Side-chain substitutions in a nanobody against a DUF5069 protein

A protein surface rich in charged and polar side chains is already well served by water, so a binder has to replace the hydrogen bonds it displaces and find what nonpolar surface it can. That was the problem posed by this mostly helical, rather acidic site on a DUF5069 domain-containing protein from Verrucomicrobiota. All structures and binding effects described here came from calculation, not experiment.

Target sequence: MRHLGSKGSWCRVEALVPRVQCWLQVALTEFLPGFNYKYMSEIIYPRSPRETMSGWVYLPRFVDKIRLHLAGKLPPDYQHNFTKGFDGSWLQAAGVTAEQMIEVVKNSVTDGQVADWVAKNIKKSDAEKTAFRDFVLKRGTEGGEITERLNMRKKESGLEHRNDITTFVDYIDADEKRI

Starting nanobody: DVQLVESGGGLVQAGGSLRVSCAASGRRIRRYIFGWFRQAPGKEREFVAAIRWFDGKTYYADSVKGRFTISRDSAKNTVYLQMNSLKPEDTAVYYCAAMLSEQYDYVGDPEGYYYWGQGTQVTVSS

Computed backbone of the complex, before any changes:
């Protein structure tokens, strides 16, 4: 029962030619199961929803999603929600369309350039930014359908026994292994 | 990133039974609905059955209800489709697919499924 194809690796052989080291070798280490080939998930997680840019909580995460999207590297399950949920909530609060924000990030190289554009072009008060922060950081505590949805996500991810997860932000950080 | 590998297809006589399997690997398996679809030559891919991983809720196309049973084995991360009372019109390539349970609108719509296996052939002879 060998499972070759399922490993989907690039190299293989334990050839001993010196050149082999070039591809492998890496790690070869004799194939320690479970470590040296821990090439990881190829998924690159966006930053935590708790991070802030230009006074806006969540924005670094959305910028990362845009960058991954433009590179064709946003995984399908993130792609389906792209520009919706908290992404959409930020767009609405900031008064910016998804297309505008994607273009801003596309034409920027650094976070600083994105942050400068946001500071210059989005005229929202500190109170409005604080209201958005409170909404994001407390989402899931409202009771009713919203809290039931959080509980369902916890079950879907095997996190139903984590009492430290009380918001969607907690859930995202736990699901992405930051907590 | 979910990877799906089907197995268990083959040739079977009409009235017989066959079980196909879908081994799932990757992250967040519990977040998915897993579906079986089939495609006969020259036809569109059609929904057969689906199961929601975390609670085991099942869905069936009318054409297979009562004859096919979908199930899952959490220890093996595998979805099964038990096909009984097979008919020649059940002949097709059977595909396993996965969609996020939070996204479904209609589990029978193949466009909602983002991960697909390569298929396993089931042939029912008269």
């Amino acid at each position: 029962m060998r499972h070759l194809g399922s490993k989907g690796s690039w190299c293989r052989v334990e050839a001993l030619v010196p050149r082999v080291q070039c591809w492998l070798q890496v790690a070869l280490t004799e194939f320690l199961p479970g470590f040296n080939y821990k090439y990881m998930s190829e998924i690159i997680y966006p930053r935590s929803p708790r991070e802030t840019m230009s006074g806006w909580v969540y924005l670094p995460r959305f910028v990362d999603k845009i960058r991954l999207h433009l590179a064709g590297k946003l995984p399908p399950d993130y792609q389906h929600n792209f520009t919706k949920g908290f992404d959409g909530s930020w767009l609405q609060a900031a008064g910016v369309t998804a297309e505008q924000m994607i273009e801003v990030v596309k034409n920027s190289v650094t976070d600083g350039q994105v942050a400068d554009w946001v500071a210059k072009n989005i005229k929202k008060s500190d109170a409005e930014k604080t209201a958005f922060r409170d909404f994001v950081l407390k989402r899931g505590t409202e009771g009713g359908e919203i809290t039931e949805r959080l509980n369902m996500r916890k079950k879907e991810s095997g996190l139903e026994h984590r009492n430290d997860i009380t918001t969607f932000v907690d859930y995202i950080d736990a699901d992405e292994k930051r907590i | 990133d979910v990877q799906l590998v089907e197995s268990g297809g083959g040739l079977v006589q009409a009235g017989g039974s066959l079980r196909v399997s879908c081994a799932a690997s990757g992250r967040r398996i519990r977040r998915y609905i897993f579906g079986w679809f089939r495609q006969a030559p020259g036809k569109e891919r059609e929904f057969v059955a689906a199961i929601r991983w975390f609670d085991g809720k099942t869905y069936y196309a009318d054409s297979v209800k009562g004859r096919f049973t979908i199930s899952r084995d959490s220890a093996k991360n595998t979805v099964y489709l038990q096909m009984n009372s097979l008919k020649p019109e059940d002949t097709a390539v059977y595909y396993c697919a996965a969609m996020l349970s939070e996204q479904y609108d209609y589990v029978g719509d193949p466009e909602g499924y983002y991960y697909w296996g390569q298929g396993t052939q089931v042939t029912v002879s008269s």

Numbering runs sequentially along each chain and follows no antibody convention. Each mutant was built from and compared with the parent, meaning the best design up to that point.

1. R30F in CDR1 and S101A in CDR3 were together predicted to bind more weakly than the starting design. The pair traded a positive charge for an aromatic ring and removed a hydroxyl. Neither parent nor mutant could be placed reliably on the target, so no contact could be blamed.

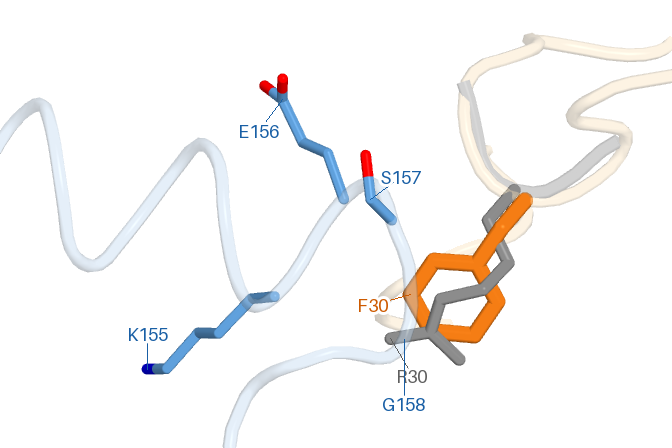
R30F near target K155, E156, S157 and G158, with the old binder laid onto the new pose (old side chain gray, new one orange, target residues blue). Each close-up shows one of several predicted models, with close polar atoms joined by dashes; the text goes by what most predictions agree on, which may be fewer bonds.

2. Computed binding went down with R28M in CDR1 plus L100V in CDR3. Methionine removed a charge and valine shortened a nonpolar side chain, but with the binding geometry uncertain and both changed at once, the cause stayed open.

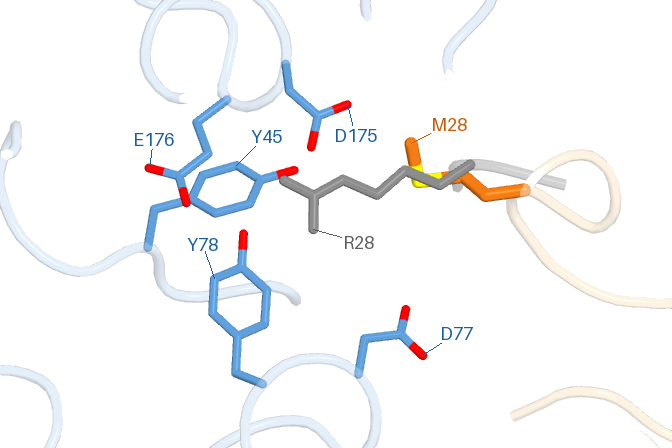
R28M with target Y45, D77, Y78, D175 and E176.

3. L100H alone was disfavored by the calculation. A polar ring apparently served less well than leucine, although there was no dependable structure to show why.

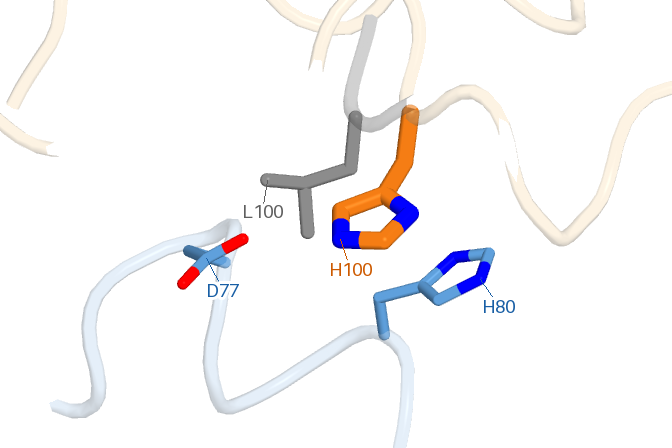
L100H beside target D77 and H80.

4. L100N also came out behind in the prediction, again without a settled pose. Taken with histidine, the small amide suggested that this position preferred nonpolar bulk.

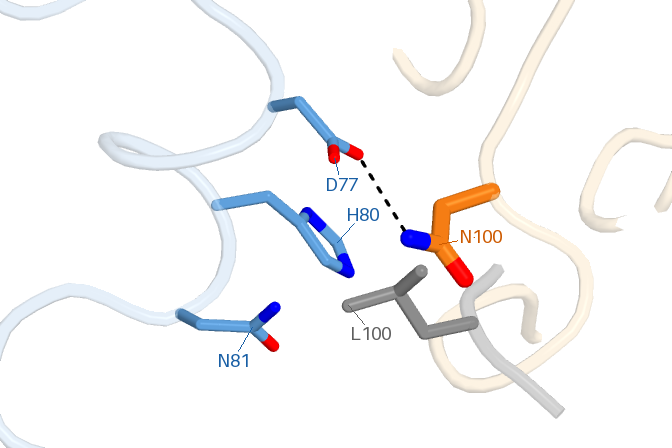
L100N beside target D77, H80 and N81.

5. Combining R30Y with E102V in CDR3 lowered computed binding. Each loop lost a charged side chain, and the modelled complex remained too uncertain to explain the drop.

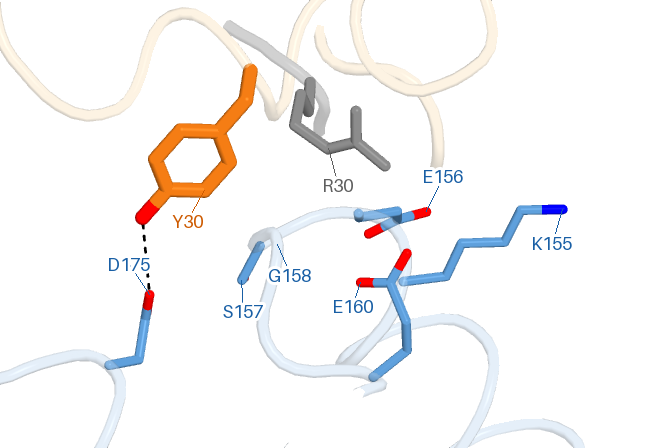
R30Y with target K155 through G158, E160 and D175.

6. The R28Y and L100P mutant was predicted to bind more weakly, so the starting design remained the parent. Tyrosine removed a charge and proline restricts the backbone. Either could have mattered, and no trustworthy pose emerged.

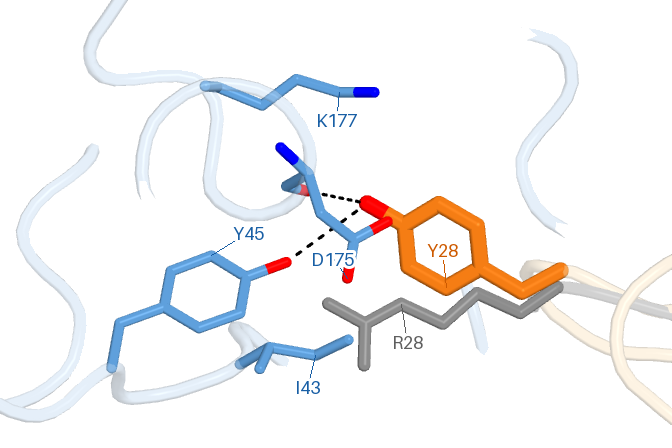
R28Y near target I43, Y45, D175 and K177, with the old binder overlaid on the new pose.

7. Y114L in CDR3 came out ahead in the prediction and became the parent. The nanobody now took up a well-defined position, with its L114 resting against target H80. A side chain without tyrosine's hydroxyl may have fitted more easily, though there were no reliable earlier contacts for comparison.

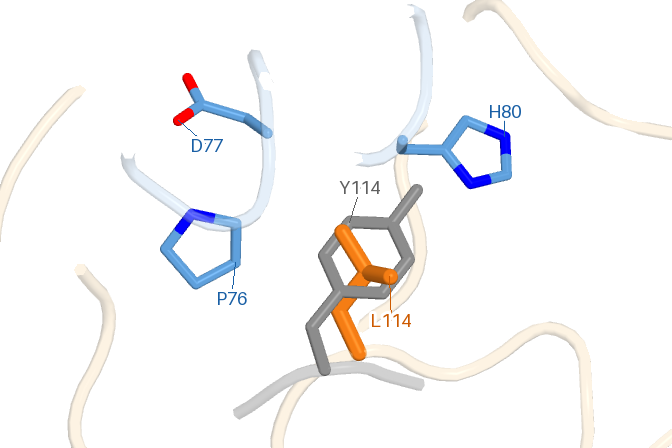
Y114L with target P76, D77 and H80.

8. R31K in CDR1 was predicted to bind far more tightly and was carried forward. Arginine had formed salt bridges with target D77 and D175 and lain against E156. Lysine kept the D175 bridge and hydrogen-bonded to target Y171, while the pose shifted and binder R28 gained a hydrogen bond to the D175 backbone. Lysine's compact ammonium group probably suited this spot better than arginine's broad guanidinium, letting the loop settle differently.

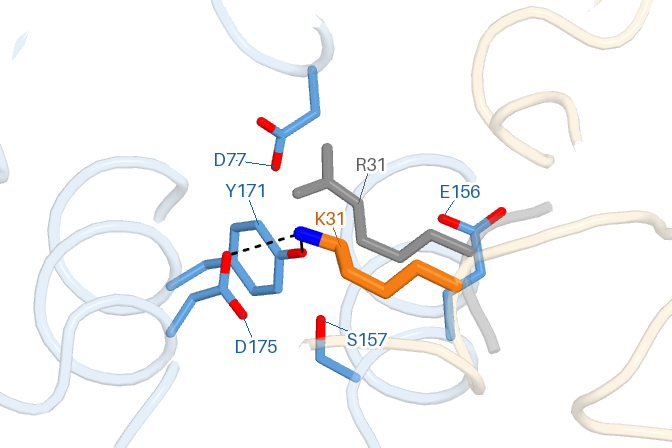
R31K among target D77, E156, S157, Y171 and D175.

9. Y104S and L114W, both in CDR3, were favored by the calculation, and both entered the parent. Position 104 made no persistent target contact before or after. Leucine 114, in the shifted pose, had touched target P76, whereas tryptophan spread across P76, D77 and H80. Binder R28 and K31 gained hydrogen bonds to target Y45 and S157, respectively, and binder E102 came against H80. Binder R28 lost its packing with target Y78, as did binder Y115 with P76. The broad indole ring was a plausible source of the gain, but neither substitution was tested alone.

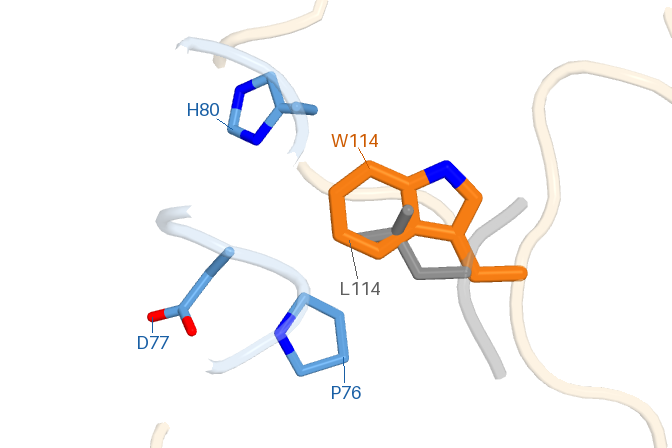
L114W with target P76, D77 and H80.

10. With F54R in CDR2, computed binding fell sharply. Phenylalanine had lain against target M152, K155 and E156, and the mutant could no longer be positioned with confidence. Methionine and the carbon stems of charged residues can form a nonpolar shelf, which likely suited a ring better than a charged group.

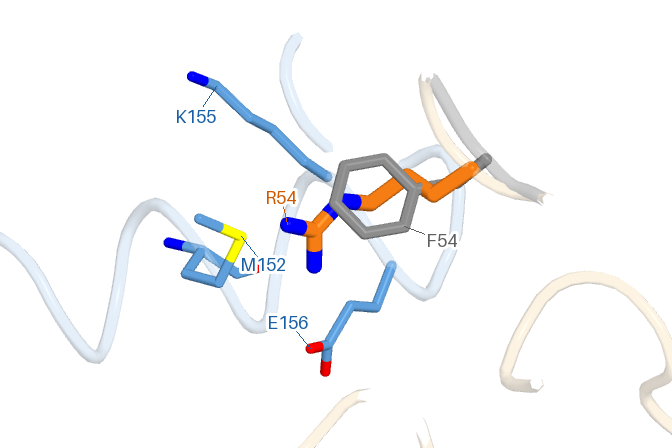
F54R near target M152, K155 and E156, with the mutant laid onto the parent's pose.

11. K31G was strongly disfavored by the calculation. Glycine removed the side chain that had paired with target D175 and hydrogen-bonded to S157 and Y171, and the pose became uncertain. The lysine appeared to be an anchor, although added loop flexibility may also have hurt.

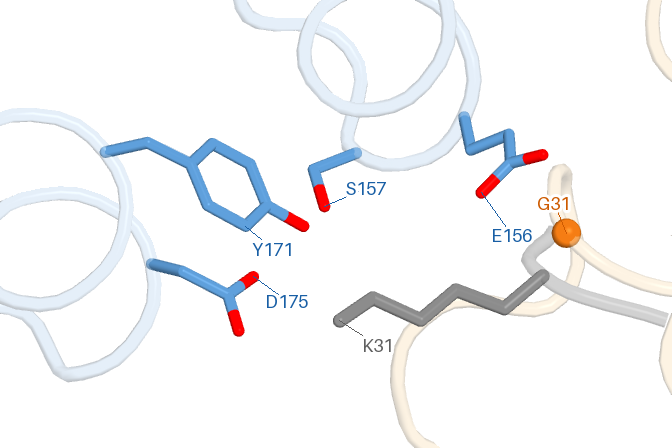
K31G overlaid on the parent's pose, with target E156, S157, Y171 and D175.

12. S101K came out far behind in the prediction. Serine had both hydrogen-bonded to and packed against target E156, while lysine only grazed it. Binder E102 also lost its packing with target H80, though binder R28 regained its own with target Y78. Despite carrying the opposite charge to E156, lysine was probably too long to engage it from so close.

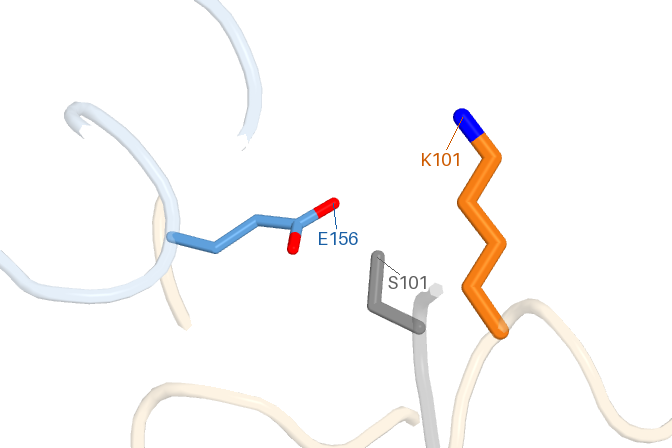
S101K beside target E156.

13. W114Y, which restored the starting residue, was predicted to bind much more weakly. Tyrosine still met target P76 and H80, even hydrogen-bonding to H80, but no longer covered D77. In CDR1, R27 lost its salt bridge to target D77, and R28 and K31 lost their hydrogen bonds to target Y45 and S157. A new hydrogen bond from binder Y32 to D77 and packing of binder Y115 against P76 did not compensate. Tyrosine seemed to seat the nanobody differently, at CDR1's expense.

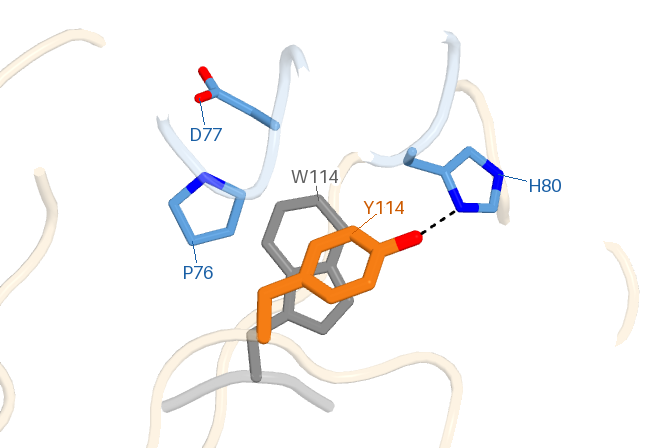
W114Y with target P76, D77 and H80.

14. K31Y together with W114M sent computed binding steeply down and left no reliable pose. Tyrosine could not reproduce lysine's salt bridge to target D175, and methionine lacked the flat face that had covered target P76, D77 and H80. Their shares of the loss could not be separated.

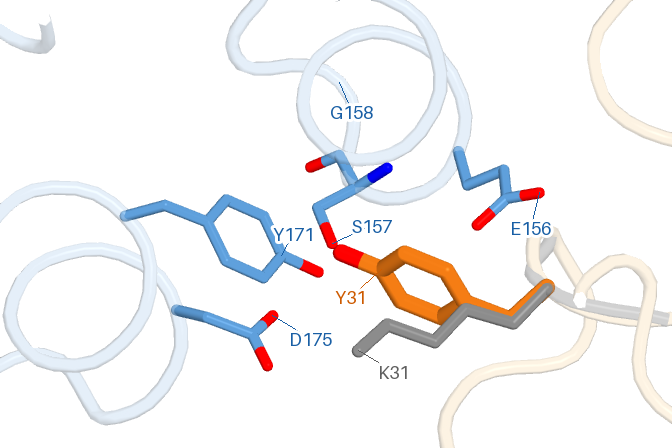
K31Y laid onto the parent's pose, with target E156, S157, G158, Y171 and D175.

15. The calculation heavily disfavored Y32G in CDR1. The tyrosine had only brushed target D77, yet without it the nanobody had no clear placement. Direct contacts did not explain this; perhaps the ring supported the loop, or glycine made the backbone next to binder K31 too mobile.

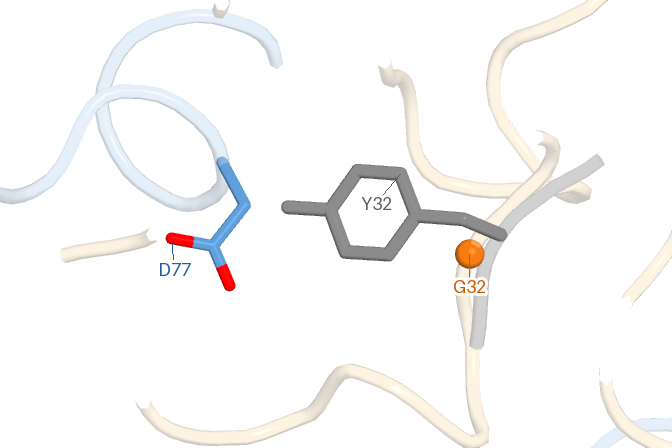
Y32G beside target D77.

16. Y115F in CDR3 left computed binding about level, and the parent was kept. Phenylalanine sat against target P76, which tyrosine had scarcely reached. Binder D1 and R27 gained packing with target P76 and P75, respectively, and binder R30 hydrogen-bonded to the backbone of target E156. The hydroxyl looked dispensable, and the extra contacts brought no clear predicted benefit.

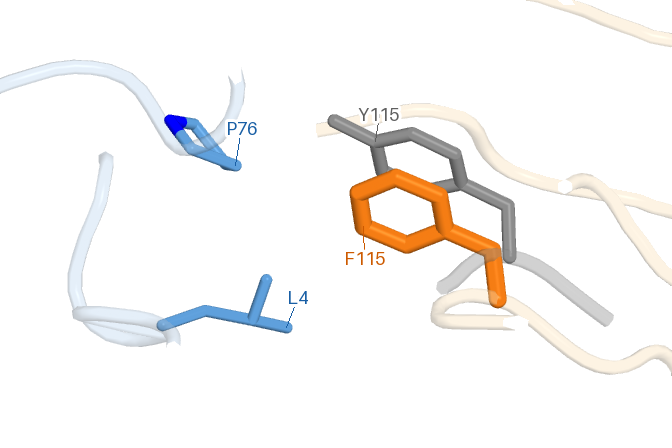
Y115F with target L4 and P76.

17. E102D came out behind in the prediction. Glutamate had hydrogen-bonded to target H80 and N81 and packed against H80 and R153, despite the like charge of target E156 nearby. Aspartate, one methylene shorter, hardly reached those partners. Binder K31 lost its hydrogen bond to target S157, binder S101 lost its packing with E156, and binder D1 came close to the similarly charged target D77. With the charge conserved, reach was the likely problem.

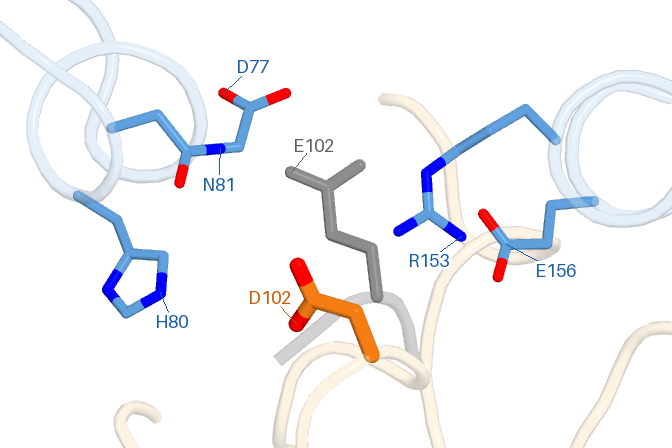
E102D among target D77, H80, N81, R153 and E156.

18. The reversion K31R was predicted to bind far more weakly. Arginine again bridged target D77 and D175 and lay against E156, giving up lysine's hydrogen bonds to S157 and Y171. Binder R30 and S101 both lost packing with E156, and R30 also with target G158, while binder Y115 gained contact with target P76. As in mutant 8, the shape of the cation seemed to matter more than an extra salt bridge.

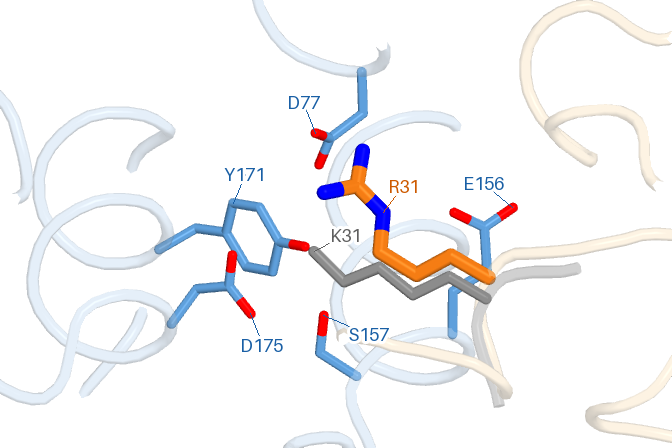
K31R among target D77, E156, S157, Y171 and D175.

The best design overall was mutant 9, which differed from the start by R31K, Y104S and Y114W. It had a confidently modelled interface and was predicted to bind far more tightly than the starting nanobody.

Final sequence: DVQLVESGGGLVQAGGSLRVSCAASGRRIRKYIFGWFRQAPGKEREFVAAIRWFDGKTYYADSVKGRFTISRDSAKNTVYLQMNSLKPEDTAVYYCAAMLSEQSDYVGDPEGYWYWGQGTQVTVSS

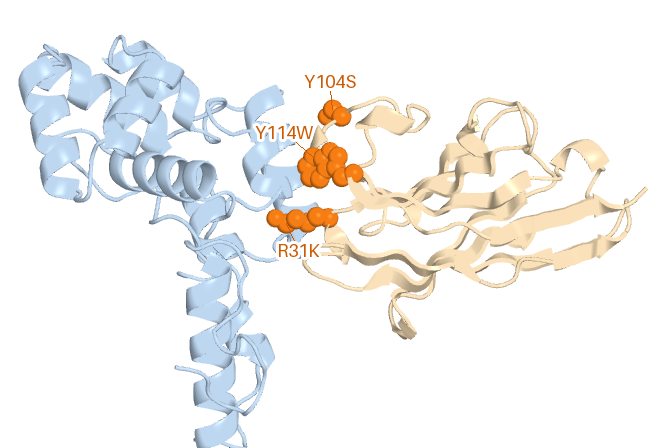
The whole final complex, with the target pale blue, the binder pale orange and side chains that differ from the start as orange spheres.

Against this target, the predictions favored a positively charged CDR1 facing the acidic residues. The clearest preference was for lysine at 31, reaching target S157, Y171 and D175. Around it, binder R27 paired with target D77, R28 with D77 and D175, and R30 with E160, although none of these arginines was substituted on its own. Packing was best supplied by tryptophan at 114 over target P76, D77 and H80, phenylalanine at 54 over M152, K155 and E156, and leucine at 100 against D77. The polar CDR3 contacts called for the proper length: a short serine at 101 for target E156, and a full-length glutamate at 102 for target H80 and N81.

The calculations argued against arginine at 31, glycine at 31 or 32, polar replacements at 100, aspartate at 102 and tyrosine at 114. They also disfavored arginine at 54 and lysine at 101, which suggested that even on an acidic surface, positive charge helped only where the side chain fitted.